The target was enamine/imine deaminase: MSNRINISSGSEWEPKIGYSRAVRIGNQVAVSGTTAPGETLNDQTRAALDTIKAALEEAGASLGDVIRTRMYLRDMSQWEQAALAHGEVFGDIRPATTILEVSSLIDPALLIEIEADAVLS

The starting design was a 90-residue minibinder: MDPELERLLAELRALNREMVALYRTDPARVRRLEPQAFAVLRRIAERVGDEGTYEAHKRAYEENGASVGPGSPIFTMDEYALYYRRKARQ

Co-folded model of the target and the binder:
């Protein structure tokens, strides 16, 4: 029976809507949809991936354990900015990846949201 | 460490905590607090040298009608605080 660890971002919203930055059960980690500020899609992607990396490390995992990413973009025509930032981080890891366009994120200044799943050996 | 940046981030967190606690029961109060939160964000952005990110955030808020719904700063404040703290280390 595996223990559950909920990793907190410290957000006041976590207890209100019932979510965590990441959840680990056994050797599996799920990282919640993550956004970050930045002037460009590339900047926001890099900052969001930095936050995801920190959450994985707090859960005892690393980027090398990531098996799945999903990138939700406001504007698919800009896809390459997100894809290149993702590739710099995951070039040797190569998780199963999805890129989709969405009609909105929680704030109009946000251009991307990213979720990730990891499995430790 | 930058003590003034830490003080501003703490002030921002306190405002955000109050706004999130009240958003259903006293949305008029939240609307009054939102400009105060942006005033603190501006001071942080100026201190770390990233006014462009602040201006984009503020513009999005103003264009969305300054409401407690989607686009309100109460949903993203923690991400902005984290971003600015990291920016200060660069």
């Amino acid at each position: 029976m595996s223990n559950r660890i909920n990793i907190s971002s410290g957000s006041e919203w976590e207890p209100k809507i019932g979510y965590s930055r990441a959840v680990r059960i056994g050797n599996q980690v799920a990282v919640s949809g993550t956004t970050a500020p930045g002037e460009t899609l590339n900047d926001q992607t890099r900052a969001a991936l930095d936050t995801i990396k920190a959450a994985l490390e707090e859960a005892g995992a690393s980027l090398g354990d990531v098996i799945r990413t999903r990138m939700y973009l406001r504007d698919m025509s800009q896809w390459e900015q997100a894809a290149l930032a993702h590739g710099e981080v995951f070039g040797d890891i190569r998780p199963a990846t999805t890129i989709l366009e969405v009609s909105s994120l929680i704030d109009p200044a946000l251009l991307i949201e990213i979720e990730a799943d990891a499995v430790l050996s | 460490m930058d003590p003034e940046l830490e003080r501003l981030l703490a002030e921002l967190r306190a405002l955000n905590r109050e706004m999130v606690a009240l958003y259903r029961t006293d949305p008029a109060r939240v609307r009054r607090l939102e400009p105060q939160a942006f005033a603190v964000l501006r001071r942080i952005a100026e201190r770390v040298g990233d006014e462009g990110t602040y201006e984009a955030h503020k513009r999005a808020y103003e264009e969305n009608g300054a409401s407690v719904g989607p686009g309100s700063p109460i949903f993203t404040m923690d991400e902005y605080a984290l971003y600015y703290r990291r920016k200060a280390r660069q």

All structures and effects described here were computed, and none was measured in an experiment.

## Round 1: T53A

T53A, in binder helix 3, caused a large predicted loss. T53 had rested against P37 in a target loop, and the alanine variant could not be placed reliably on the target. The starting interface may have depended on that small contact, so the starting design remained the current lead.

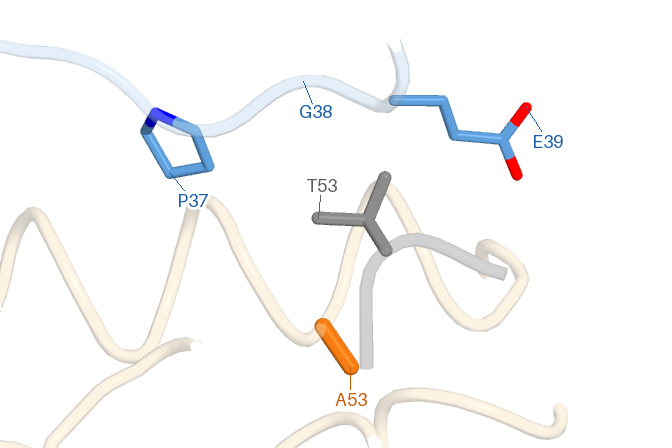
T53A overlaid on the earlier pose, with the old side chain gray, the new one orange and target P37, G38 and E39 blue. Throughout, dashed lines are the polar contacts of just the one model drawn; some don't hold up in repeat predictions, and the text doesn't count them.

## Round 2: S67K+P70I+D78E+L82Q

Predicted affinity increased with S67K+P70I+D78E+L82Q, and all four were carried forward. In the binder loop, P70 had only grazed target I106, whereas I70 packed against target P108. Position 67 made no steady contact before or after.

In helix 4, E78 lay against target G10 and S11 but lacked the aspartate's hydrogen bond to S11, and Q82 gave up most of the leucine's contact with target T51. The new hydrophobic contact at position 70 may have outweighed these losses, though no substitution was tested alone.

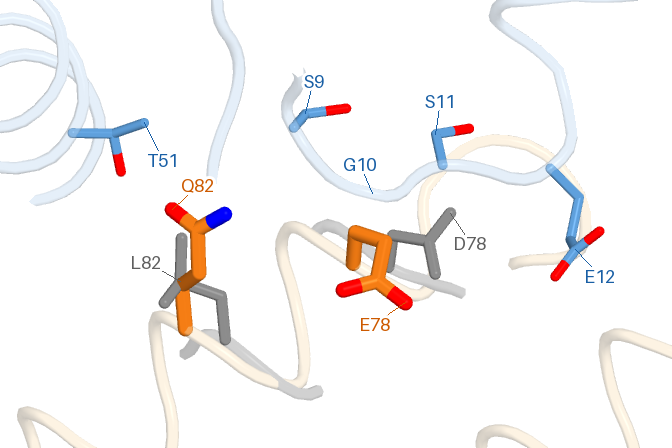
D78E+L82Q beside target S9, G10, S11, E12 and T51.

## Round 3: V68N

V68N brought a predicted gain and became the current lead. The valine in this binder loop had packed against target P108, which the asparagine hardly reached. A polar side chain may suit a partly exposed loop better, but the contacts did not explain the gain.

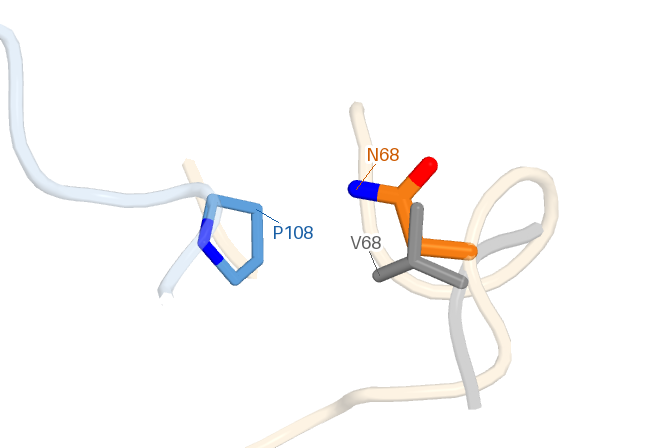
V68N beside target P108.

## Round 4: N16I+R24E+T53A

N16I+R24E+T53A was expected to help, and the set was kept. In helix 1, position 16 still only brushed target E12, while E24 came within reach of target K16, replacing a like charge with an opposite one. A53 stayed against target P37 and G38 but lost the threonine's hydrogen bond to the backbone of target E39.

The pose also shifted, and binder E78 gained hydrogen bonds to target S11 and the E12 backbone. T53A alone had caused a large predicted loss in round 1, so its effect probably depended on the surrounding sequence and pose.

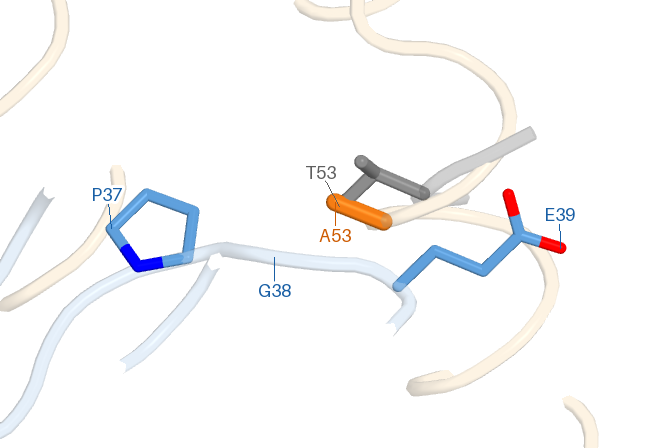
T53A beside target P37, G38 and E39.

## Round 5: A60F+F75H+E79D

With A60F+F75H+E79D, predicted affinity decreased sharply, and the set was dropped. No dependable complex emerged. In the current lead, A60 sat against target P108 and A109, F75 packed on target W13 and I106, and E79 skimmed target T35. Phenylalanine may have been too bulky at 60, or histidine too polar for the hydrophobic patch at 75.

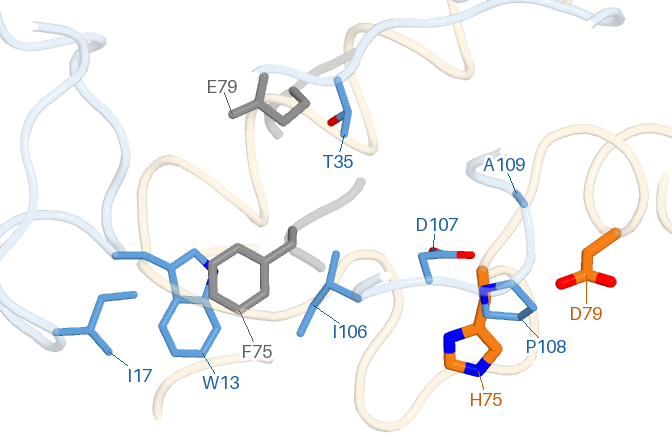
F75H+E79D overlaid on the earlier pose, near target W13, T35 and I106.

## Round 6: A14R+A39D+H57Y+A60S

A14R+A39D+H57Y+A60S gave a predicted gain and took over as the current lead. Binder positions 14 and 39 had no lasting target contact in either form. Y57 kept the histidine's packing on target A109 but not its hydrogen bond to target D107. S60 also stayed against A109 and added a hydrogen bond to its backbone, which a serine can do with little extra bulk.

Elsewhere, binder E24 formed a salt bridge with target K16, and binder S72 hydrogen-bonded to target D107. These polar contacts plausibly contributed together.

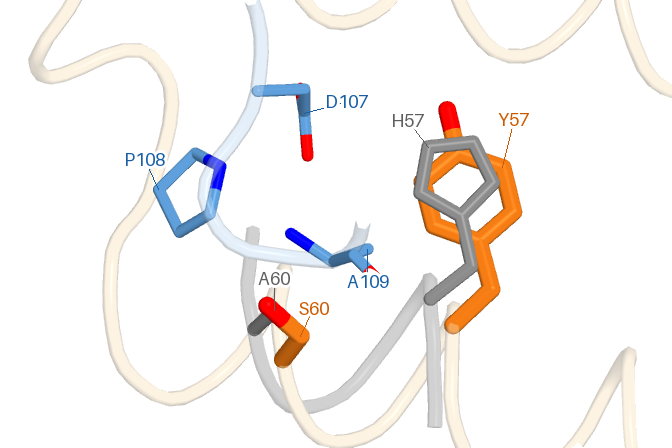
H57Y+A60S beside target D107, P108 and A109.

## Round 7: P73L+F75M+E79A

P73L+F75M+E79A left predicted affinity essentially unchanged and was not adopted. Position 73 remained at the fringe of target D107. M75 held on to target W13 but not I106, and A79 lost the glutamate's hydrogen bond to target T35. Binder S72 and T76 also lost hydrogen bonds. Methionine, being long and hydrophobic, may have been an adequate stand-in for phenylalanine.

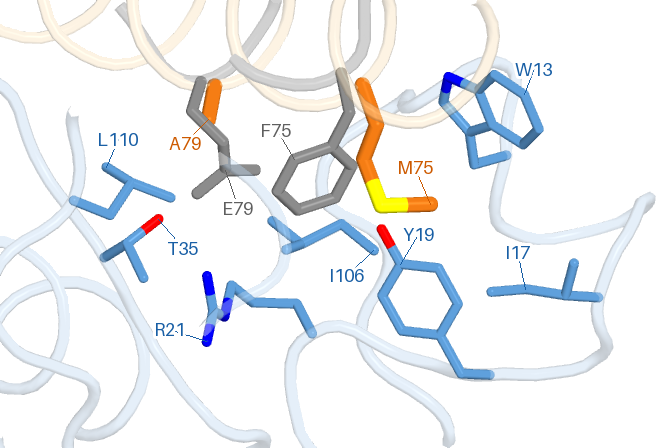
F75M+E79A near target W13, R21, T35 and I106.

## Round 8: E79A

On its own, E79A was also predicted to be about neutral, so the current lead kept E79. Alanine again gave up the hydrogen bond to target T35, which suggests that this bond added little. A surface hydrogen bond often only replaces one with water.

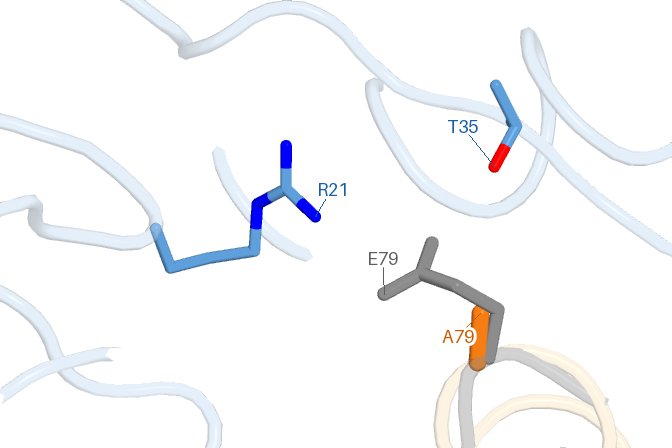
E79A beside target R21 and T35.

## Round 9: G52Y+P73N+R86N

A large predicted loss followed G52Y+P73N+R86N, and the set was discarded. Y52 added packing on target G38 and E39, but nearby binder residues 53, 56 and 57 lost contacts, and N73 lost the proline's faint contact with target D107.

R86 had lain along the target helix at D50, T51 and A54, with a salt bridge to D50 and a hydrogen bond to T51. The short, neutral asparagine scarcely reached T51. Losing the arginine's reach and charge was a likely cause, although the tyrosine may also have displaced helix 3.

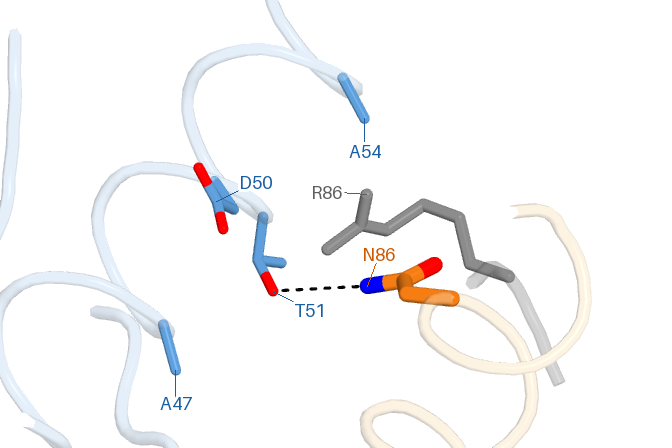
R86N beside target A47, D50, T51 and A54.

## Round 10: N68P+E78D+Q82D

N68P+E78D+Q82D was expected to hurt badly and was not kept. In the current lead, N68 hydrogen-bonded to the backbone of target L105 and I106. Proline, which cannot donate a hydrogen bond, made no steady contact.

The shorter D78 retained target S11 but lost the bond to the target E12 backbone. D82 traded the glutamine's bond to the target S9 backbone for a salt bridge with target R21. That new charge pair apparently could not offset the backbone bonds lost at all three positions.

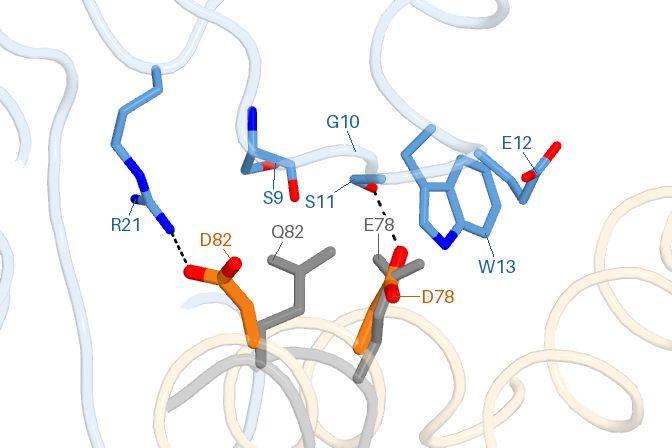
E78D+Q82D near target S9, S11, E12 and R21.

## Round 11: A56L+F75D+E79N+Y84W

Predicted affinity decreased steeply for A56L+F75D+E79N+Y84W, leaving the current lead in place. The variant had no trustworthy binding geometry. Beforehand, A56 had touched target E39, Y84 had packed on target P37, and E79 had bonded to target T35. The main suspect was F75D, which would put a charge against hydrophobic target W13 and I106, but crowding at binder positions 56 or 84 was also possible.

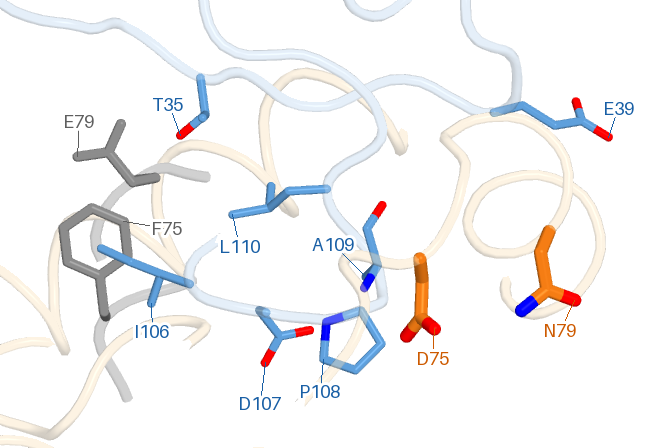
F75D+E79N overlaid on the earlier pose, near target T35, I106, D107 and L110.

## Round 12: A56L+S60N+F75L+E79Q

A56L+S60N+F75L+E79Q produced a large predicted loss and was set aside. Its placement on the target was too uncertain to read new contacts. L75 remained hydrophobic, and the bond from E79 to target T35 had already seemed dispensable. Suspicion therefore fell on helix 3, where larger side chains at 56 and 60 may not have fitted against target E39 and A109, though neither was isolated.

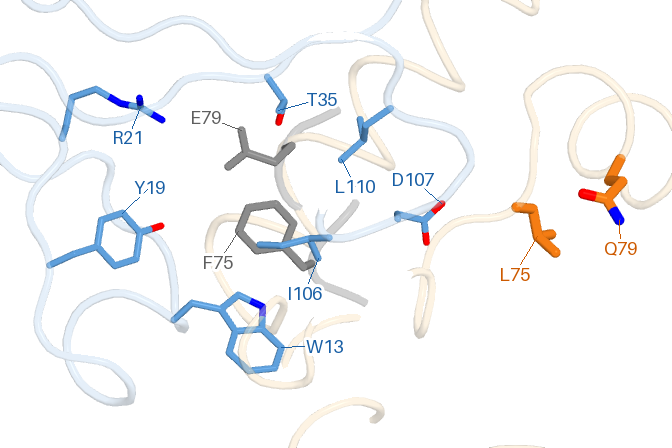
F75L+E79Q overlaid on the earlier pose, near target W13, Y19, T35 and I106.

## Round 13: G71R

G71R decreased predicted affinity, so the glycine stayed. G71, in helix 4, had lightly touched target W13. The arginine made only glancing contacts with target L105, I106 and P108, none of which offers a countercharge, and binder Y23, E24 and K67 lost contacts. Its bulk may have nudged the binder out of position.

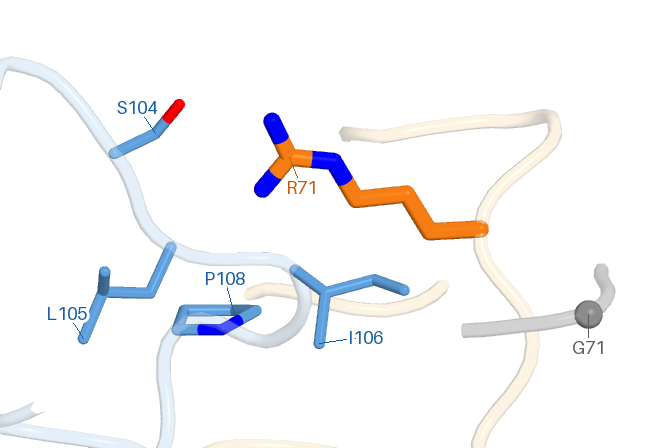
G71R near target L105, I106 and P108, with the old binder overlaid on the new pose.

## Round 14: Y57H+I74L+Y80I+K87H

For Y57H+I74L+Y80I+K87H the predicted loss was large, and the current lead stood. H57 and I80 preserved packing on target A109 and P37, respectively. However, L74 drew away from target W13, and H87 lost the lysine's salt bridge to target D50, as might be expected of a shorter, mostly neutral side chain. Either loss could have mattered.

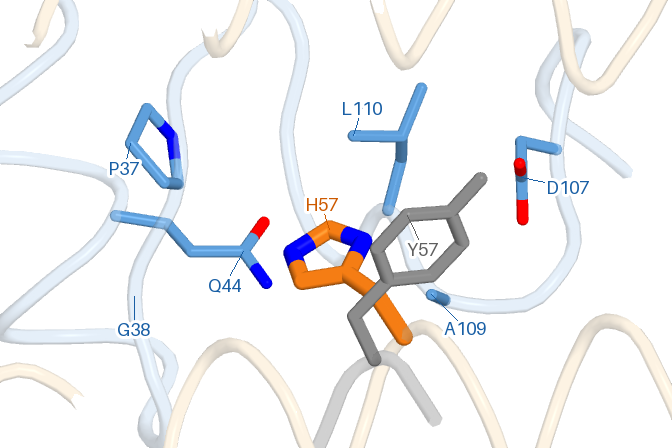
Y57H near target P37, G38, D107 and A109.

## Round 15: Y23F+A53G+F75I

Y23F+A53G+F75I was expected to hurt and was not carried forward. F23 still met target W13 and K16, and I75 still met target W13 and I106. G53 lost the alanine's packing on target P37 and G38, while binder A56, Y57 and S60 also lost contacts. Glycine may have loosened helix 3, since it lacks a side chain and forms helices poorly.

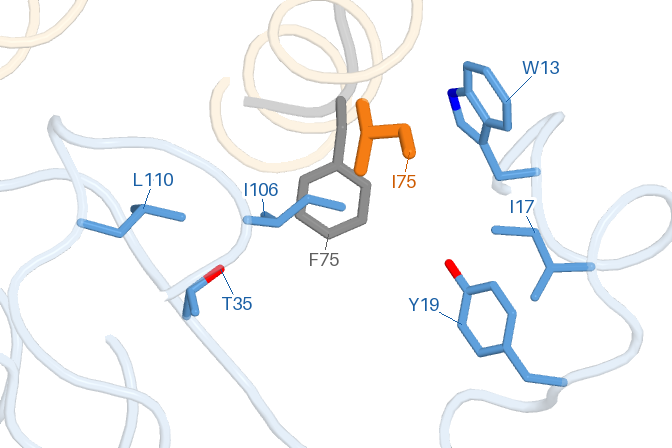
F75I near target W13, Y19 and I106.

## Round 16: A53T+K67A+N68G

A53T+K67A+N68G decreased predicted affinity greatly and was rejected. T53 kept contact with target P37 but not G38. In the binder loop, A67 lost the lysine's packing on target P108, and G68 lost the bonds to the backbone of target L105 and I106. As in round 10, releasing this loop was a plausible cause.

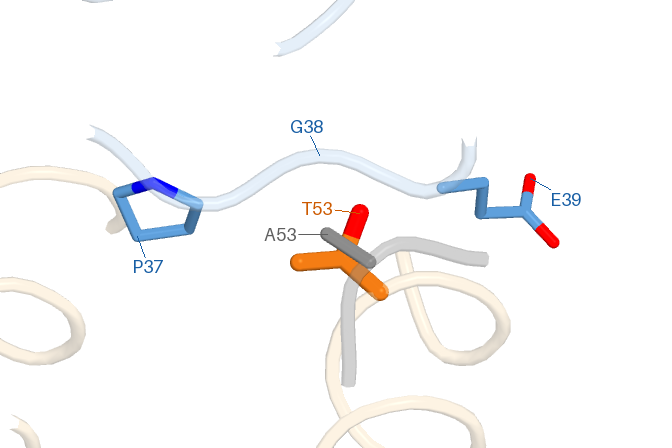
A53T beside target P37, G38 and E39.

## What the predictions favored

The best design came from round 6, with a large predicted gain over the start: MDPELERLLAELRRLIREMVALYETDPARVRRLEPQAFDVLRRIAERVGDEGAYEAYKRSYEENGAKNGIGSPIFTMEEYAQYYRRKARQ

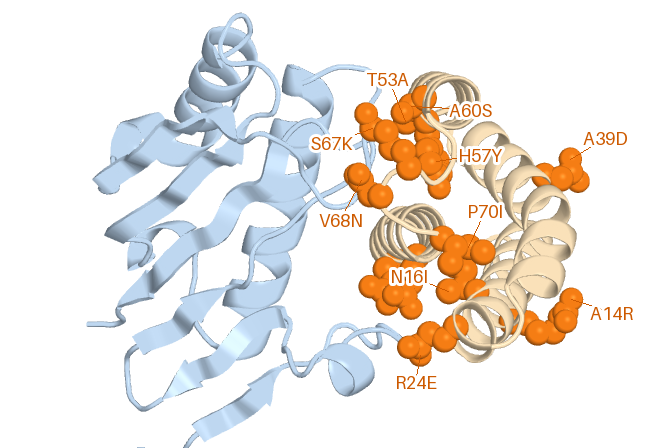
The final complex, with the target pale blue, the binder pale orange and side chains that differ from the start as orange spheres.

The predictions favored hydrophobic binder residues around target W13 and I106 (V20, Y23, I74 and F75) and tyrosines at 80, 83 and 84 against target P37. Long, oppositely charged side chains flanked these patches: binder R86 and K87 at target D50, binder R17 at target E12, and binder E24 at target K16. Polar N68, S60, S72, E78 and Q82 on the binder hydrogen-bonded to the backbone of the target's loops.

Small residues appeared to suit binder positions 53, 56, 60 and 71, and position 79 tolerated alanine. The changes to avoid, inferred mostly from combined substitutions, were bulk at 56, 60 or 71, glycine at 53, a polar or charged residue at 75, removal of the amide at 68, and loss of the positive charges facing target D50.